Shaping a nanobody against a tRNA deaminase

The starting design is a 118-residue nanobody that uses all three CDR loops to grip a patch of helix, strand and loop on its target. That target is a tRNA(adenine(34)) deaminase from ecological metagenomes, possibly just one domain of it. Every structure and binding outcome here is computed, not measured.

Target: MKSKRLDDCYLYTTFEPCPMCTSAVIWAKMKGIVFGANMNDETEQCPQRIKIRCFNIIKKGTPKLELYSNFMRKECKELLKLCR

Starting nanobody: EVQLVESGGGLVQAGGSLRLSCAASGSIDNSPLMRWYRQAPGKQRELVASILYTGRTDYVDSVKGRFTISRDNAENTLYLQMNSLKPEDTAVYYCWDYVIYYYDVEYWGQGTQVTVSS

This is the structural model for those sequences.
Amino acid sequence: MKSKRLDDCYLYTTFEPCPMCTSAVIWAKMKGIVFGANMNDETEQCPQRIKIRCFNIIKKGTPKLELYSNFMRKECKELLKLCR
Amino acid sequence: EVQLVESGGGLVQAGGSLRLSCAASGSIDNSPLMRWYRQAPGKQRELVASILYTGRTDYVDSVKGRFTISRDNAENTLYLQMNSLKPEDTAVYYCWDYVIYYYDVEYWGQGTQVTVSS
Repeated sequence: MKSKRLDDCYLYTTFEPCPMCTSAVIWAKMKGIVFGANMNDETEQCPQRIKIRCFNIIKKGTPKLELYSNFMRKECKELLKLCR
Repeated sequence: EVQLVESGGGLVQAGGSLRLSCAASGSIDNSPLMRWYRQAPGKQRELVASILYTGRTDYVDSVKGRFTISRDNAENTLYLQMNSLKPEDTAVYYCWDYVIYYYDVEYWGQGTQVTVSS
């Protein structure tokens, strides 16, 4: 399924998307991903289950997504403490 | 570990051109974003141009139409073509590389001096 409105949209997320979420963004043909905390900011309460950086996926994807990391990283890292 | 070495700076007359190079000691295939910054004496370091791994570029307004950022992944090199240089372009120019491999690391070059005489 495709939507022309998504190709001007960014996924904003507090935590670097996992491979499943990253693949969904590619499949949806979105413009890019903005995330705050990266995989190495994981906590015991909020772990990365698949230790693959989202950039390693998107650089091999079509279309090529824009990537903006470290967006409000300090604030996003604090939110990771709230995971169960 | 990446080292960034800038070259191509120097003294040039107003209206002239220079091409800056930033050679990376490692591959830039893992660099989603690279930038040029500059710092004039007594001023804060400012962004000049950015280039994404996709090829998308952005520029500060004062250099649009005069400067062109580009990257060559095969040569692991970032470039800044500077045309129609003005005395206010006088600064130390710094290469910046954001690398995502296992960890995120920012690297800075040592800088190259650009001096534009009137």

Numbering runs sequentially along each chain. In CDR1, N30 hydrogen-bonds to target K59 and P32 rests on target F55. In CDR2, L52, Y53, T54 and R56 cover target residues 64 to 68, with Y53 also reaching the F55 helix. In CDR3, I100 lies against target R53 and F55, and D104 forms a salt bridge with that arginine. All substitutions are in the nanobody, and each variant is compared with the parent, the best design so far.

1. Q: Only variants that improve binding go forward. Does I100R/D104N qualify? A: It doesn't; predicted binding falls sharply, and no reliable pose emerges. CDR3 trades a hydrophobic contact and an acid for a positive charge and a neutral amide, which probably suits the neighbouring target R53 poorly.

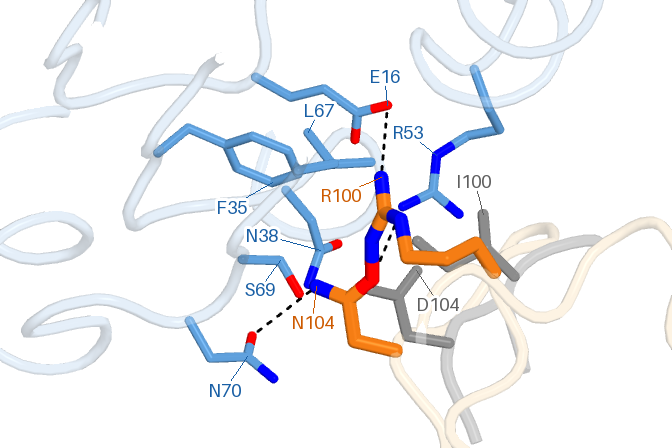
I100R and D104N near target N38, R53 and L67, with old side chains gray, new ones orange and target residues blue. Here and below, any dashes link polar atoms that lie close in one sampled model; the description keeps to bonds found in a majority of the models.

2. Q: Is Y53W/R56K a gain or a loss for binding? A: Seemingly a predicted gain, making it the new parent. Like the tyrosine, W53 touches target F55, I58, K59 and K64 and hydrogen-bonds to the L65 backbone. K56 keeps the salt bridge to target E66 but drops arginine's hydrogen bonds. The broader ring may fill its site better, though neither substitution is tested alone.

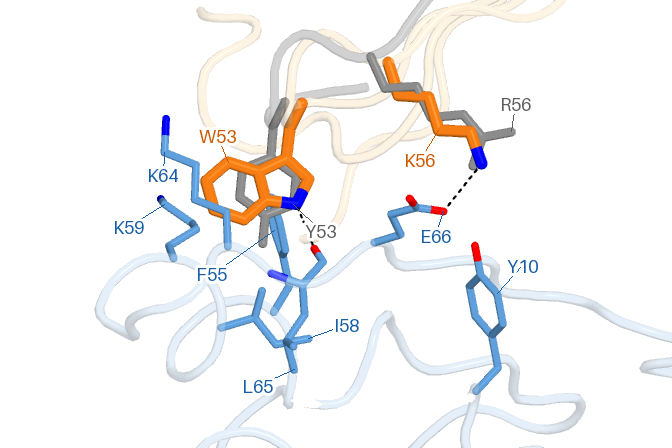
Y53W and R56K beside target F55, I58, K59, K64 and E66.

3. Q: Is the effect of T54F/Y101V on affinity positive, negative or null? A: Positive, by prediction, and both substitutions carry forward. Threonine touches only target K64, while F54 also reaches E66, plausibly covering the greasy stems of both side chains. Position 101 hydrogen-bonds to target R53 through its backbone, which valine preserves.

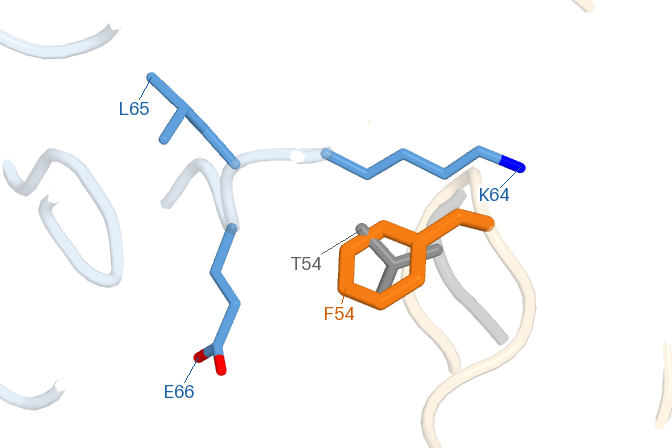
T54F beside target K64, L65 and E66.

4. Q: Is D29E/D104W likely to gain or lose affinity? A: Likely to lose a great deal. Position 29 stays peripheral. W104 spreads over target E16, F35, N38, R53 and F55, but the R53 salt bridge goes, as does Y102's backbone bond to target N40. Extra contact apparently cannot replace the charge pairing.

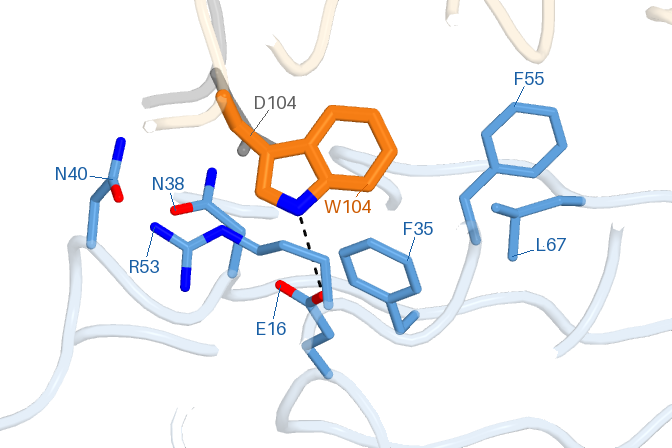
D104W among target E16, F35, N38, R53 and F55.

5. Q: Does N30T/K56T hold onto the target as well as the parent? A: No, it is predicted to hold far less well, with no trustworthy pose. In the parent, N30 bonds to target K59 and K56 pairs with target E66. Threonine may be too short for either job.

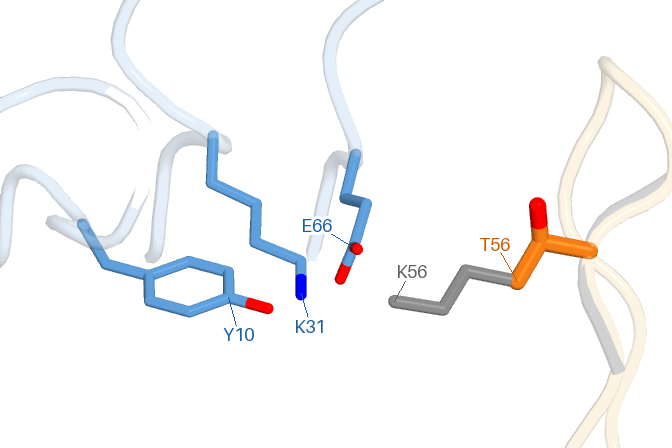
K56T near target Y10, K31 and E66.

6. Q: Is N30F/F54M a weaker or stronger partner? A: Much weaker, the model suggests. F30 swaps the hydrogen bond to target K59 for packing on F55 and K59, while M54 keeps phenylalanine's partners. Nanobody P32 and W53 both lose target F55, so the new ring may be displacing them.

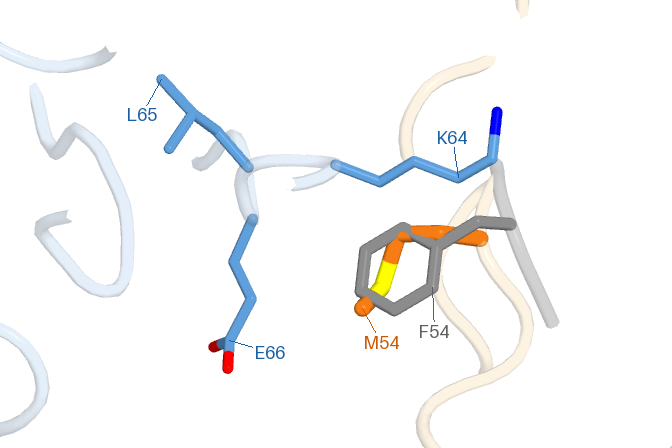
F54M beside target K64, L65 and E66.

7. Q: Does D29T/L52K make the cut? A: It doesn't; computed binding drops steeply and the pose becomes uncertain. D29 only grazes the target, whereas L52 sits against target E66 and Y68. Burying a charge there is the likelier problem, despite the nearby acid.

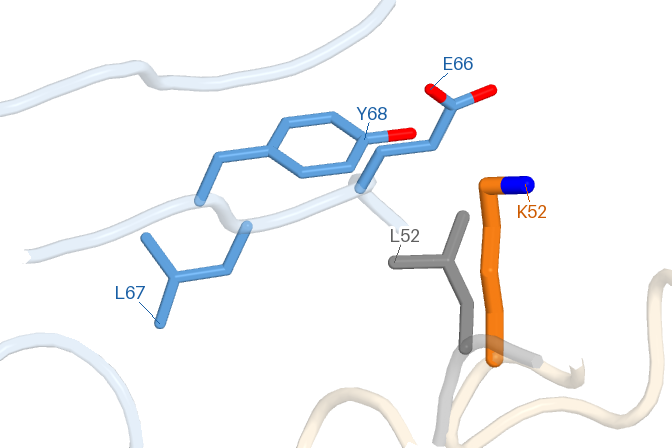
L52K near target E66, L67 and Y68.

8. Q: Would you call P32G/Y102H a gain or a loss? A: Seemingly a large loss, as modelled. Proline leans on target F55 and L67, but glycine has no side chain to offer them. H102 keeps the backbone bond to target N40 and loses the one to R53. Both loops may loosen.

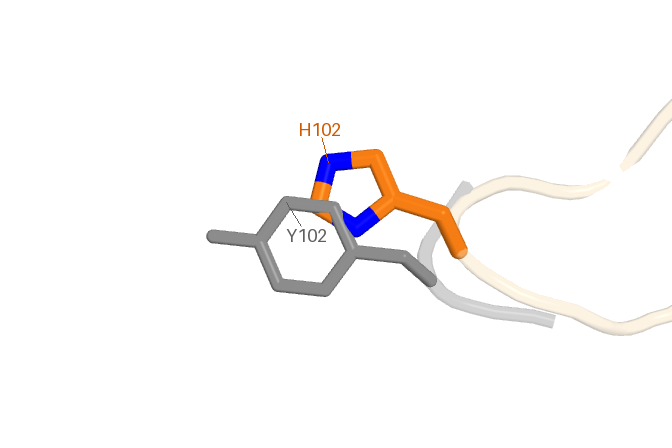
Y102H, with no target residue close enough to be drawn.

9. Q: What is the effect of F54Q/D104R on affinity? A: Strongly negative in the prediction, with no dependable pose. Glutamine replaces the ring covering target K64 and E66. Arginine puts a positive charge where the parent pairs with target R53, presumably turning attraction into repulsion.

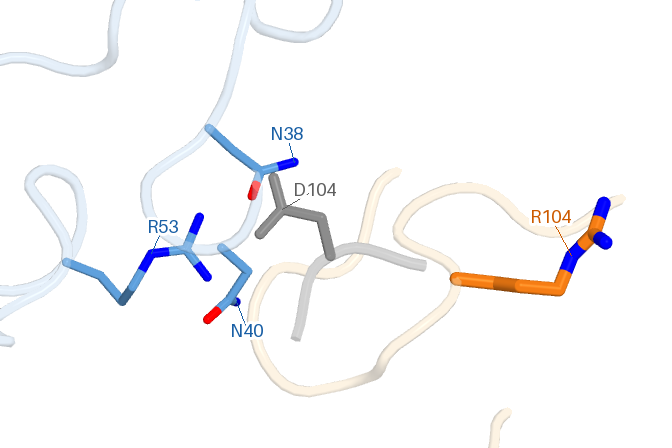
D104R near target N38, N40 and R53, with the variant laid onto the parent's pose.

10. Q: Should N30K/L33W gain or lose affinity? A: It is expected to lose heavily. K30 gives up the hydrogen bond to target K59, perhaps repelled by its like charge. W33 rests on target Y68 just as leucine does, finding no new partner for its bulk.

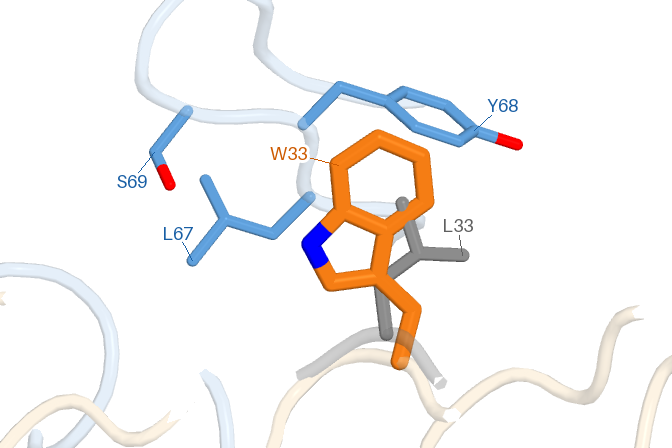
L33W beside target L67, Y68 and S69.

11. Q: Does P32L/L52Y grip as well as the parent? A: Yes, and better by prediction, so it becomes the parent. L32 keeps target F55 and L67, while Y52 keeps Y68 and releases E66. Nanobody F54 now reaches target L67 and Y68, and K56 moves from E66 to Y68. This added packing may outweigh the loss of W53's bond to the target L65 backbone.

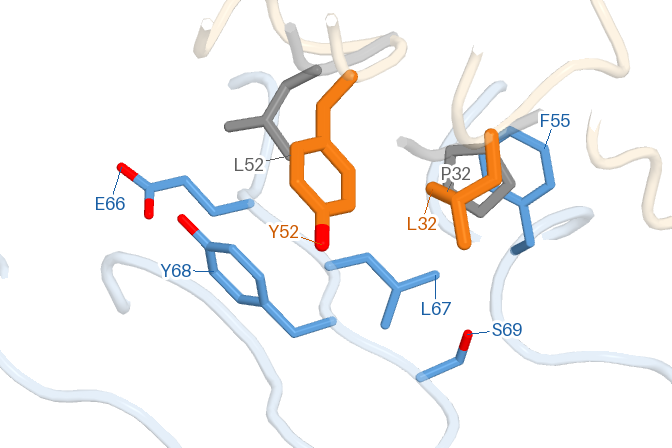
P32L and L52Y beside target F55, E66, L67 and Y68.

12. Q: Is W53Y/K56R a stronger or weaker partner? A: Apparently neither; the prediction is about level and the parent stays. Restoring these starting residues keeps the packing and adds hydrogen bonds to the target's L65 backbone and Y68. In this setting either pair seems to serve.

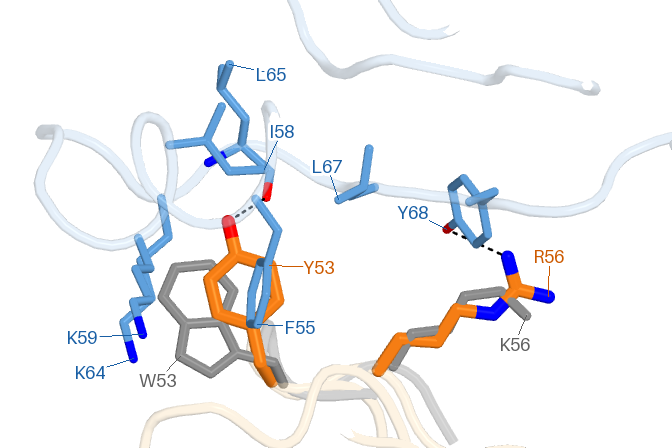
W53Y and K56R beside target F55, K59, L65 and Y68.

13. Q: Does Y52F/Y98L qualify as an improvement? A: It doesn't; predicted binding goes far down. F52 touches target E66 instead of Y68, and nanobody K56 loses Y68 too. In CDR3, L98 trades a hydrogen bond to target N70 for packing on S69 and N70. Either missing hydroxyl could be responsible.

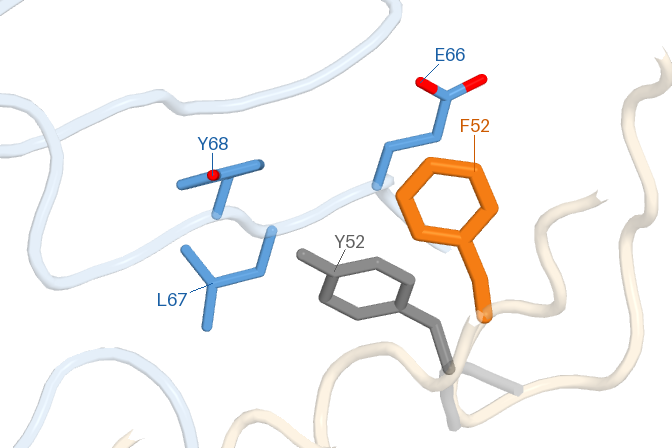
Y52F beside target E66, L67 and Y68.

14. Q: Is L32V/Y102S a gain, a loss or a wash? A: Seemingly a heavy predicted loss. The shorter V32 misses target L67, and S102 loses target M39 and the backbone bond to R53. The pose shifts, pulling nanobody F54 and K56 off target Y68. The larger side chains probably help seat the binder.

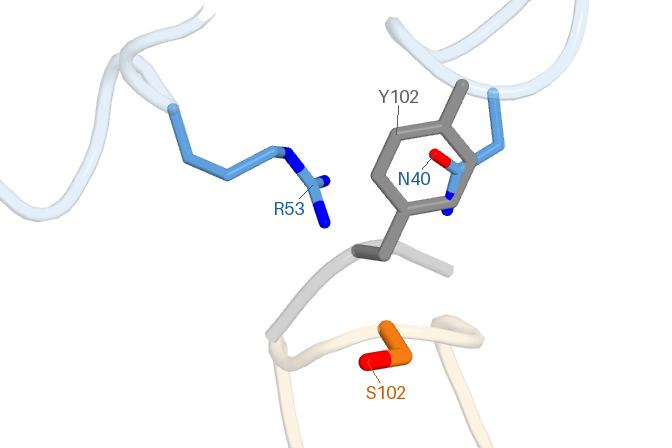
Y102S near target N40 and R53, with the parent laid onto the new pose.

15. Q: Is F54R/D104G positive, negative or null for affinity? A: Strongly negative, as computed, and no convincing pose is found. A charge replaces the ring spanning target K64, E66, L67 and Y68, while glycine removes the partner for target R53. Either could be costly.

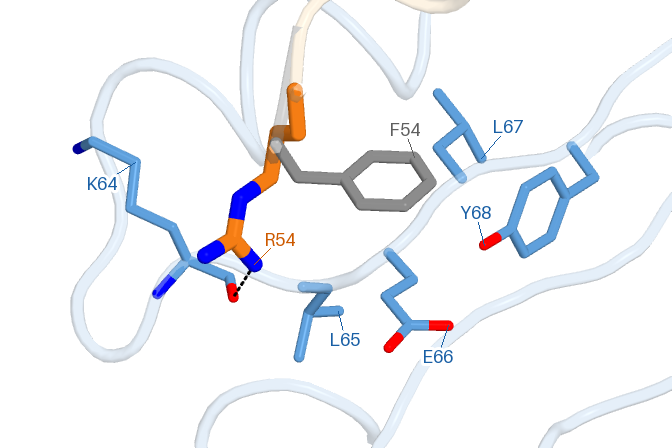
F54R near target K64, E66, L67 and Y68.

16. Q: Which way is S31G/Y52R likely to move affinity? A: Likely far downward. Position 31 merely brushes target F55 before and after. R52 still meets target Y68, but nanobody K56 no longer does. Adjacent positive charges may be unfavourable, though the contacts only partly explain the drop.

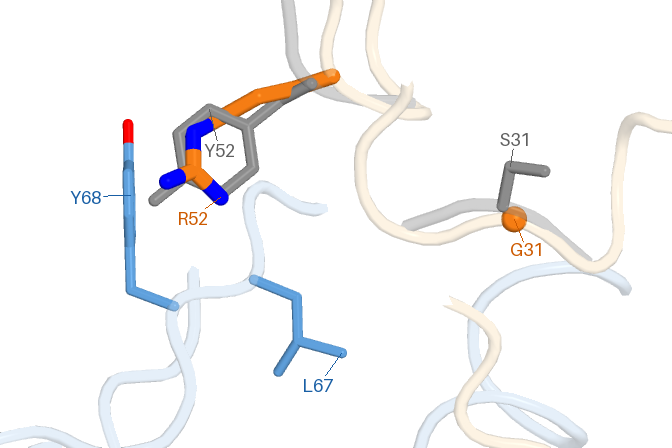
S31G and Y52R, with target L67 and Y68.

17. Q: Does F54Q/Y103R hold on as well as the parent? A: No, far less well in the model. Q54 hydrogen-bonds to target Y68 but gives up packing on K64, L67 and Y68. R103 retains tyrosine's contact with target N40, while Y102 loses its backbone bond there. Reduced aromatic coverage is a plausible cause.

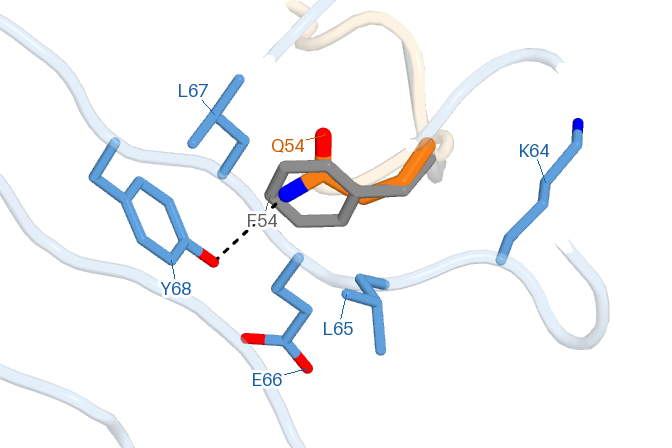
F54Q beside target K64, E66, L67 and Y68.

The best design is variant 11, carrying P32L/L52Y/Y53W/T54F/R56K/Y101V. It is predicted to bind far better than the start, with moderate confidence in its interface.

Final nanobody: EVQLVESGGGLVQAGGSLRLSCAASGSIDNSLLMRWYRQAPGKQRELVASIYWFGKTDYVDSVKGRFTISRDNAENTLYLQMNSLKPEDTAVYYCWDYVIVYYDVEYWGQGTQVTVSS

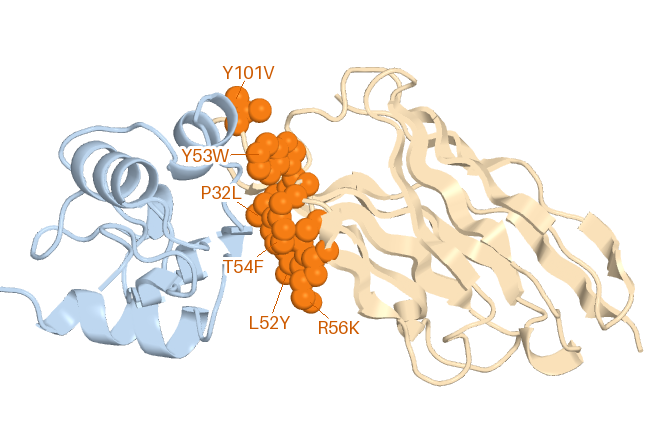
The final complex, with the target pale blue, the nanobody pale orange and side chains that differ from the start as orange spheres.

What does this target want? Substitutions come in pairs, so individual preferences are inferences, but the predictions favor an aromatic CDR2. That means tyrosine at 52 against target Y68, tryptophan or tyrosine at 53 against the F55 helix, and phenylalanine at 54 across target K64 to Y68, with lysine or arginine at 56. In CDR1, they favor N30 bonding to target K59 and leucine at 32 reaching target F55 and L67.

In CDR3, the favored designs keep Y98 bonded to target N70, hydrophobic I100 on target R53 and F55, Y102 and Y103 by target N40, and D104 paired with target R53. The predictions argue against removing that acid, shrinking 32 or 102, or adding positive charge at 30, 52, 54, 100 or 103.